Tuning a nanobody against 7-cyano-7-deazaguanine reductase

The target is NADPH-dependent 7-cyano-7-deazaguanine reductase from Pseudomonadota, or possibly one domain of it: MPPLKKSILETFTNPAPSRNYFINMEIPEFTSLCPLTGQPDFATFKLVYVPDKLCVELKSLKLYMWSYRNKKAFHEKLTNKILDDIARVSKPKFIRLKGRFFVRGGIFTTITTEKKAKNWNPEEYIHVPSVEDGRSYVD

The starting binder is a nanobody (VHH) of 117 residues: QVQLQESGGGLVEAGGSLRLSCLGSGLFSSVAILGWFRQAPGKEREFVASIGMRSGITNYADSVKGRFTISRDNAKNTVYLQMSSLKPEDTAVYYCAGFLKRAVLVWGQGTQVTVSS

Modelled complex:
């Protein structure tokens, strides 16, 4: 079998490894395709992670997310795959991904998925923001 | 709030061209993706084209690739759909839609395009 292609996702060394901090990213222009109709599905993703040794390189994340624009995928599988891919390359202490999808038929789908390192046990002075702490998206 | 107003529709002969405009007002900077959709009588609304308002990345339905071009003028809060080589099958009400952060969706009122044979 030929070797797998290199991952689009790149990382760089965490510049502040001695402290816990969270990195929040909003990805408002996400597009993929509906597996049933082939029409575009649009979404906003929020990514939150606490880096361990590595941080996700922003340009590579942008290209990685853009690579889905012609891919047919169910929202649930897609959101979990994105989390898994980012976690695999960056091996964070904590990572959470929330996708809010524009769905047909008046049903909004929000999918929240997360992973944490086995020994992730945050000190009381750091709180990971809740992805459920959003208000209605009507404003 | 964001409000969207389409214009530029009309009657055109097959093979002709039209340019649709979608003018945004209010918090238009909150629109992440702007799309054009169309609905022919008795049919469901279907995707035509979209553009990322910051990235400029475009998507097109297969039925319009090579004939339609979406573009933006952020200074004028306007997105255009240049339609060329029009066919009777392109006859529909064309809607612009703004996909805002946090999955908020805003629709325009629509503009009629009629392509005669």

Residues are numbered sequentially along each chain, not by an antibody scheme. All structures and binding outcomes here are computed, and none comes from an assay.

The site spans strands bearing the target's Phe42, Arg100 and Phe102, a loop with Pro28 and Glu29, and a helix with Trp66. The nanobody's CDR1 rests on the loop and Phe42. CDR2 hydrogen-bonds to Glu29 and reaches Trp66, CDR3 lies mainly over the strands, and framework residue Phe47 meets the target's Pro40 and Phe42. Each mutant is built on the best design so far, the template, and compared with it. Swaps always refer to nanobody residues.

1. When Ala103Ile is introduced, the predicted complex with the target is weaker. In the template, this CDR3 alanine sits against the target's Arg100 and Phe102. The mutant cannot be placed with confidence, so its contacts are unknown, but a bulky, branched side chain may not fit where a methyl group does. Alanine stays.

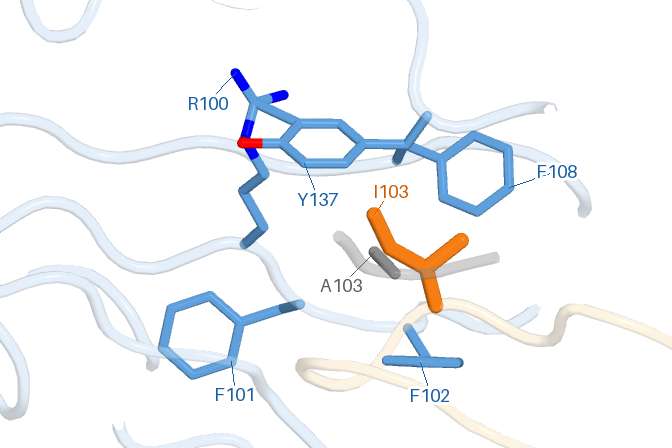
Ala103Ile overlaid on the template's pose near the target's Arg100, Phe102 and Phe108, with the old side chain gray, the new one orange and target residues blue. The close-ups each come from a single predicted structure, whose polar contacts are dashed; the text follows the consensus of the predictions, so the two can differ.

2. Phe99Ala/Ala103Gly comes with a loss in predicted binding. The CDR3 residue Phe99 normally lies against the target's Phe42 and Phe102, and Ala103 shares the second of those rings. Both swaps remove nonpolar surface, and glycine may also loosen the loop. No reliable pose emerges, and the effects of the two cannot be separated. Neither is kept.

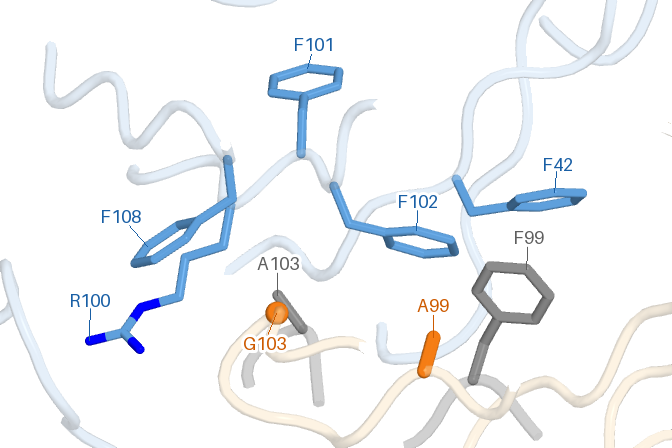
Phe99Ala/Ala103Gly with the target's Phe42, Arg100 and Phe102.

3. Predicted binding with Ala103Leu worsens, again without a dependable pose. Leucine branches farther from the backbone than isoleucine, yet it too falls short of alanine. That suggests size, more than the branch point, is the difficulty beside the target's Arg100 and Phe102. The template is unchanged.

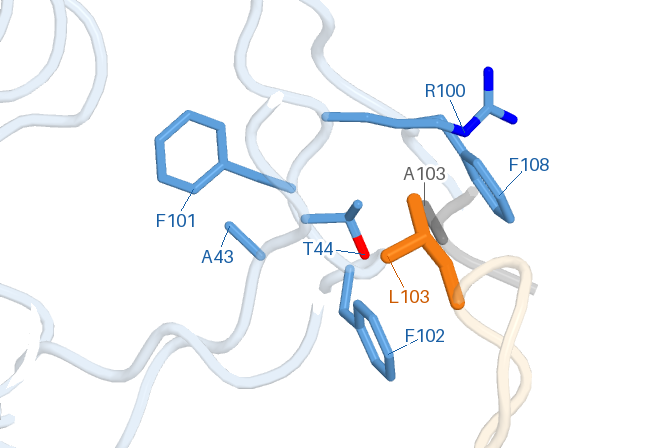
Ala103Leu among the target's Thr44, Arg100, Phe102 and Phe108.

4. With Asn59Tyr, the complex is predicted to form less readily. This CDR2 asparagine only grazes the target's Thr31 and Arg69. A tyrosine could in principle offer them more surface, but the mutant's placement is uncertain, and such light contacts do little to explain the loss. Asn59 remains.

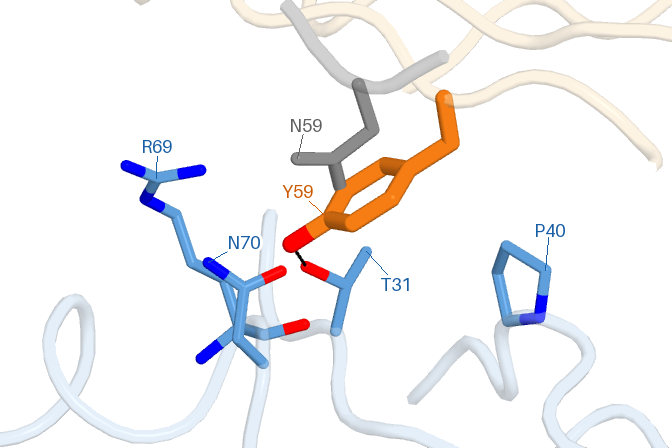
Asn59Tyr near the target's Thr31, Pro40, Arg69 and Asn70.

5. When Leu100Ala goes in, the modelled complex is weaker. The nanobody's Leu100, in CDR3, hardly reaches the target's Thr44 and Phe102, and the mutant has no trustworthy pose. The contacts don't account for this result, though the leucine may help hold its own loop in shape. It is retained.

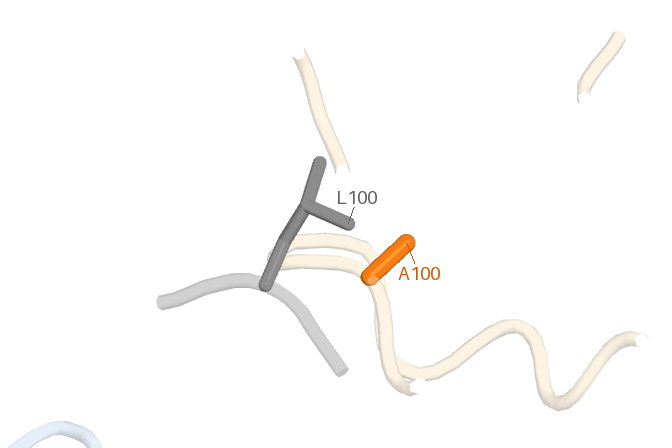
Leu100Ala, with no target residue near enough to be drawn.

6. Arg102Ser/Ala103Gly brings a drop in computed binding. In CDR3, Arg102 lies close to the target's Lys46, so serine should remove a repulsion between positive charges. Glycine, however, gives up the methyl group that meets the target's Arg100 and Phe102. Both losing pairs so far include Ala103Gly, which makes it a suspect without proving the case. The pose is unresolved, and the pair is dropped.

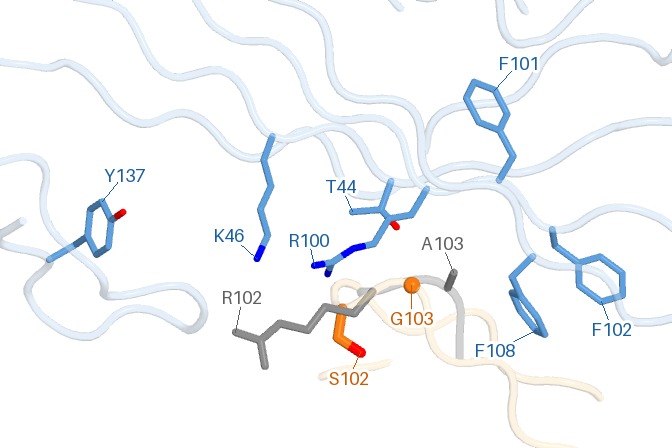
Arg102Ser/Ala103Gly beside the target's Lys46, Arg100, Phe102 and Tyr137.

7. Binding with Asn59His/Phe99Ile is predicted to worsen. Histidine puts a ring at the lightly engaged position 59, while isoleucine removes the ring that lies on the target's Phe42 and Phe102. Either could be responsible, and there is no credible pose to consult. The starting design is still the template.

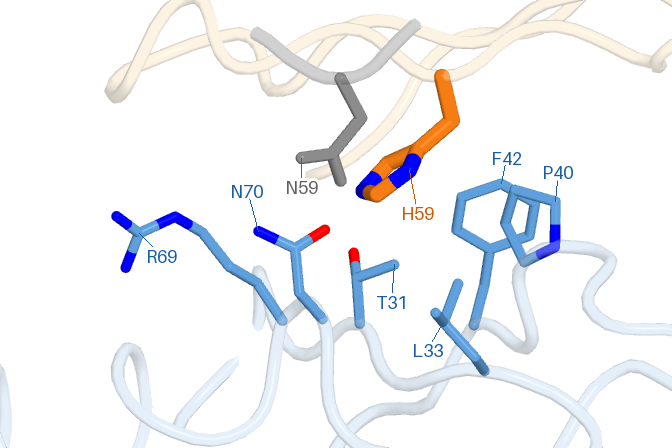
Asn59His with the target's Thr31, Leu33, Pro40, Arg69 and Asn70.

8. With Ile57Leu, the complex is expected to form more readily. Both side chains rest against the target's Trp66, so this CDR2 swap keeps the same greasy chemistry and only moves a branch. The new contact appears nearby, where the nanobody's Asn59 now hydrogen-bonds to the backbone of the target's Arg69. Leucine may let this stretch settle better against the helix. The mutant becomes the template.

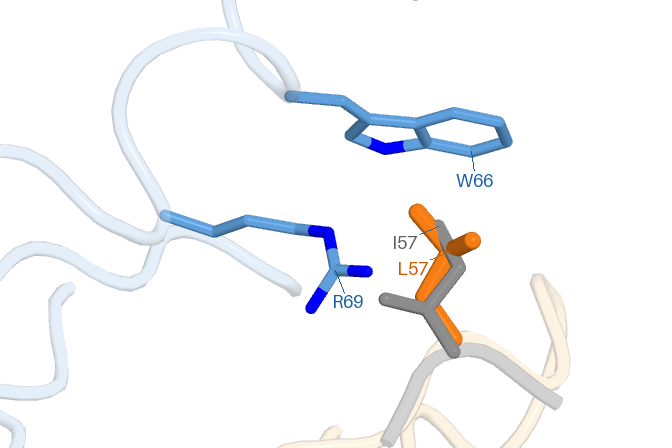
Ile57Leu next to the target's Trp66 and Arg69.

9. When Arg54Glu/Lys101Arg is introduced, the predicted complex is much tighter. In CDR2, Arg54 offered only a backbone hydrogen bond to the target's Glu29. Glutamate keeps that bond, lies against the target's Lys62 and Trp66, and forms a salt bridge with Lys62. In CDR3, Arg101 holds on to the lysine's contact with the target's Pro28 and adds a salt bridge to Glu26. Elsewhere the nanobody's Ala32 gains contact with Glu29, while Met53 loses its backbone bond to that residue and Leu57 slips off Trp66. Each swap pairs with an opposite charge, which plausibly explains the gain, although this mutant cannot divide the credit. Both carry forward.

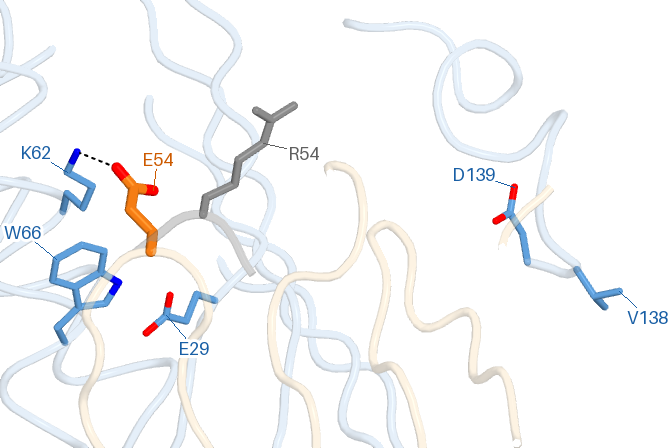
Arg54Glu with the target's Glu29, Lys62 and Trp66.

10. Ser55Ile/Ala103Leu leads to a large loss in predicted binding, and no pose can be assigned confidently. The template's Ser55, in CDR2, hydrogen-bonds to the target's Glu29 through both backbone and side chain, and it touches Trp66. Isoleucine has no hydroxyl to offer that carboxylate. Leucine at 103, where alanine now meets the target's Phe102, has already fared worse alone, so the damage cannot be pinned on position 55. Both are discarded.

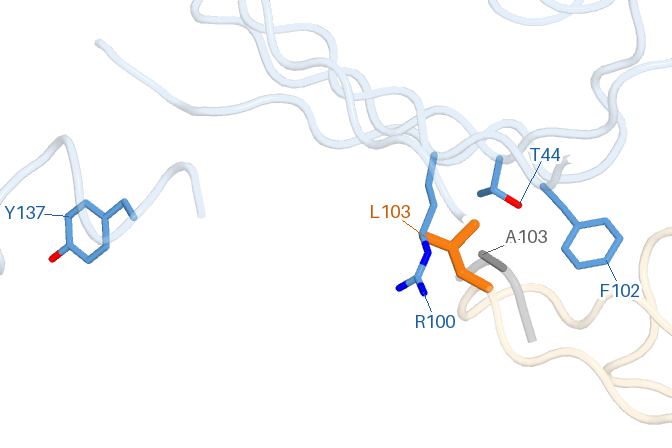
Ala103Leu near the target's Thr44, Arg100, Phe102 and Tyr137.

11. Modelled binding with Asn59Val/Arg101Tyr worsens. Tyr101 still rests on the target's Pro28, but being uncharged, it loses the salt bridge to Glu26. In this template Asn59 only brushes the target's Thr31, Leu33, Pro40, Arg69 and Asn70, and valine retains just the faint contact with Thr31. The missing salt bridge is the more obvious cost, though valine may contribute. The template stands.

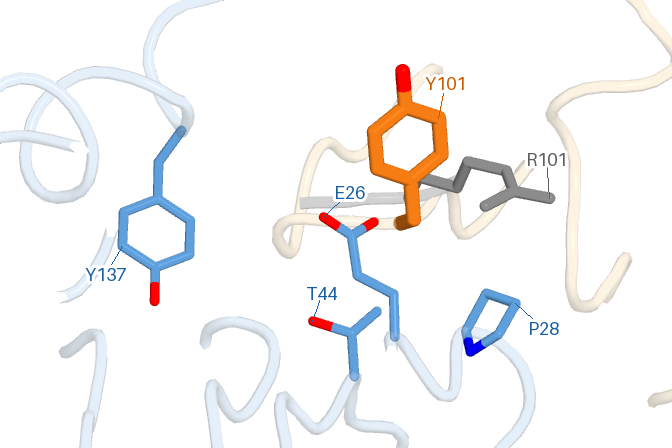
Arg101Tyr with the target's Glu26, Pro28 and Thr44.

12. With Phe99Leu, the complex is computed to form less readily. Phenylalanine touches both Phe42 and Phe102 of the target, whereas leucine reaches only Phe42. The likely reason for the loss is that leucine gives up a contact and supplies nothing in exchange. It is not adopted.

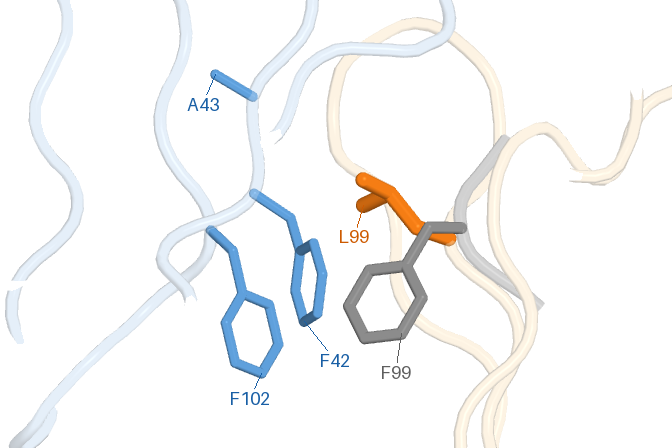
Phe99Leu beside the target's Phe42, Ala43 and Phe102.

13. When Phe99Lys/Arg102Ser is introduced, the predicted complex is tighter. Like leucine, Lys99 leaves the target's Phe102, but it makes new contacts in return. It lies along Phe42 and Ala43 and hydrogen-bonds to Thr44 and to the backbone of Pro28 and Ala43. Lysine suits such a spot because it has a long nonpolar stem and a tip that donates hydrogen bonds. Ser102 removes the positive charge near the target's Lys46, gives up the arginine's contact with Tyr137 and only skims Arg100. The nanobody's Arg101 also gains a backbone hydrogen bond to Thr44. The new bonds, the relieved repulsion or both may be behind the gain, and the pair enters the template.

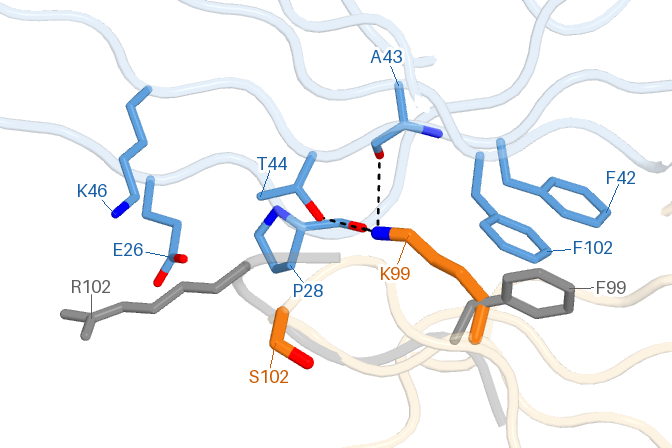
Phe99Lys/Arg102Ser with the target's Pro28, Phe42, Ala43, Thr44 and Lys46.

14. Ser50His/Asn59Asp causes a steep fall in predicted binding, with no convincing pose. In CDR2, the small Ser50 sits against the target's Phe42, where histidine may be too large. By now Asn59 hydrogen-bonds to the target's Asn70 and the backbone of Arg69. Aspartate has nearly the same shape but trades the amide's hydrogen-bond donor for a negative charge. Either swap could do harm, and neither is kept.

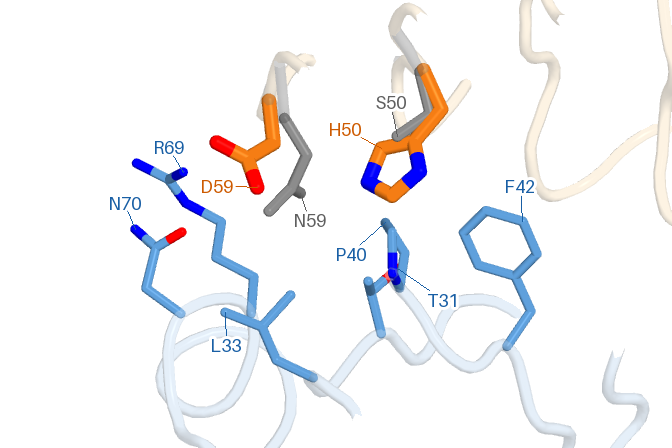
Ser50His/Asn59Asp overlaid on the template's pose, with the target's Pro40, Phe42, Arg69 and Asn70.

15. Predicted binding with Glu54Gln worsens sharply. Glutamine keeps the backbone bond to the target's Glu29 and avoids placing a second negative charge near it, but the salt bridge to Lys62 and the packing against Lys62 and Trp66 disappear. The nanobody's Ala32, Ser50 and Ser55 also lose contacts with Glu29, Phe42 and Trp66, respectively. New contacts from its Phe37 to Phe42, Phe47 to Gln39 and Met53 to Glu29 evidently do not compensate. Since this lone swap changes charge while barely changing shape, it suggests that pairing with Lys62 anchors CDR2. Glutamate stays.

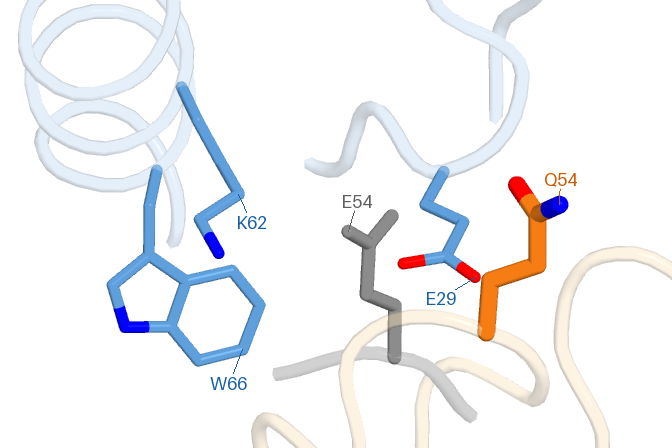
Glu54Gln with the target's Glu29, Lys62 and Trp66.

The best design overall is mutant 13, which carries Arg54Glu/Ile57Leu/Phe99Lys/Lys101Arg/Arg102Ser. It has a confidently modelled interface and is predicted to bind far better than the start: QVQLQESGGGLVEAGGSLRLSCLGSGLFSSVAILGWFRQAPGKEREFVASIGMESGLTNYADSVKGRFTISRDNAKNTVYLQMSSLKPEDTAVYYCAGKLRSAVLVWGQGTQVTVSS

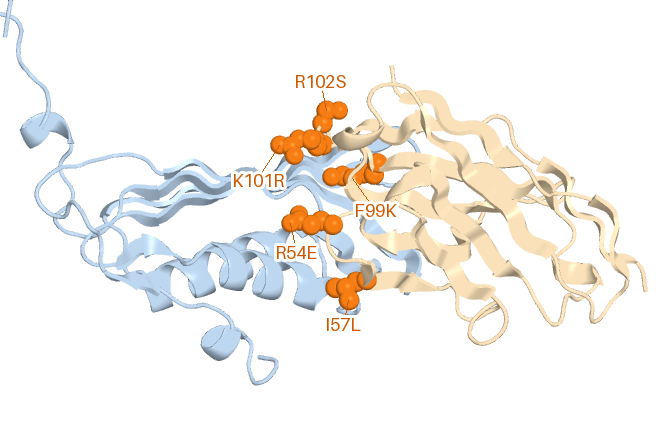
The final complex, with the target pale blue, the nanobody pale orange and the side chains that differ from the start as orange spheres.

For this target, the predictions favor matched charges and hydrogen bonds around a nonpolar center. The clearest preference is for glutamate at nanobody position 54, facing the target's Lys62. Arginine at 101 plays a similar role at Glu26. At 99, lysine can both lie on Phe42 and bond to the surrounding backbone and Thr44, and it is favored together with a neutral serine at 102, in place of the arginine near Lys46.

Along CDR2, the predictions favor leucine at 57 against Trp66 and Arg69, and they support keeping serines at 50 and 55 and asparagine at 59 for the target's Phe42, Glu29 and Arg69–Asn70 stretch, though those serines were only swapped in pairs. In CDR3, leucine at 100 and alanine at 103 are best left in place. The swaps to avoid are those that add bulk at 103, shorten 100, put a smaller nonpolar residue at 99 or remove the charge from either salt bridge.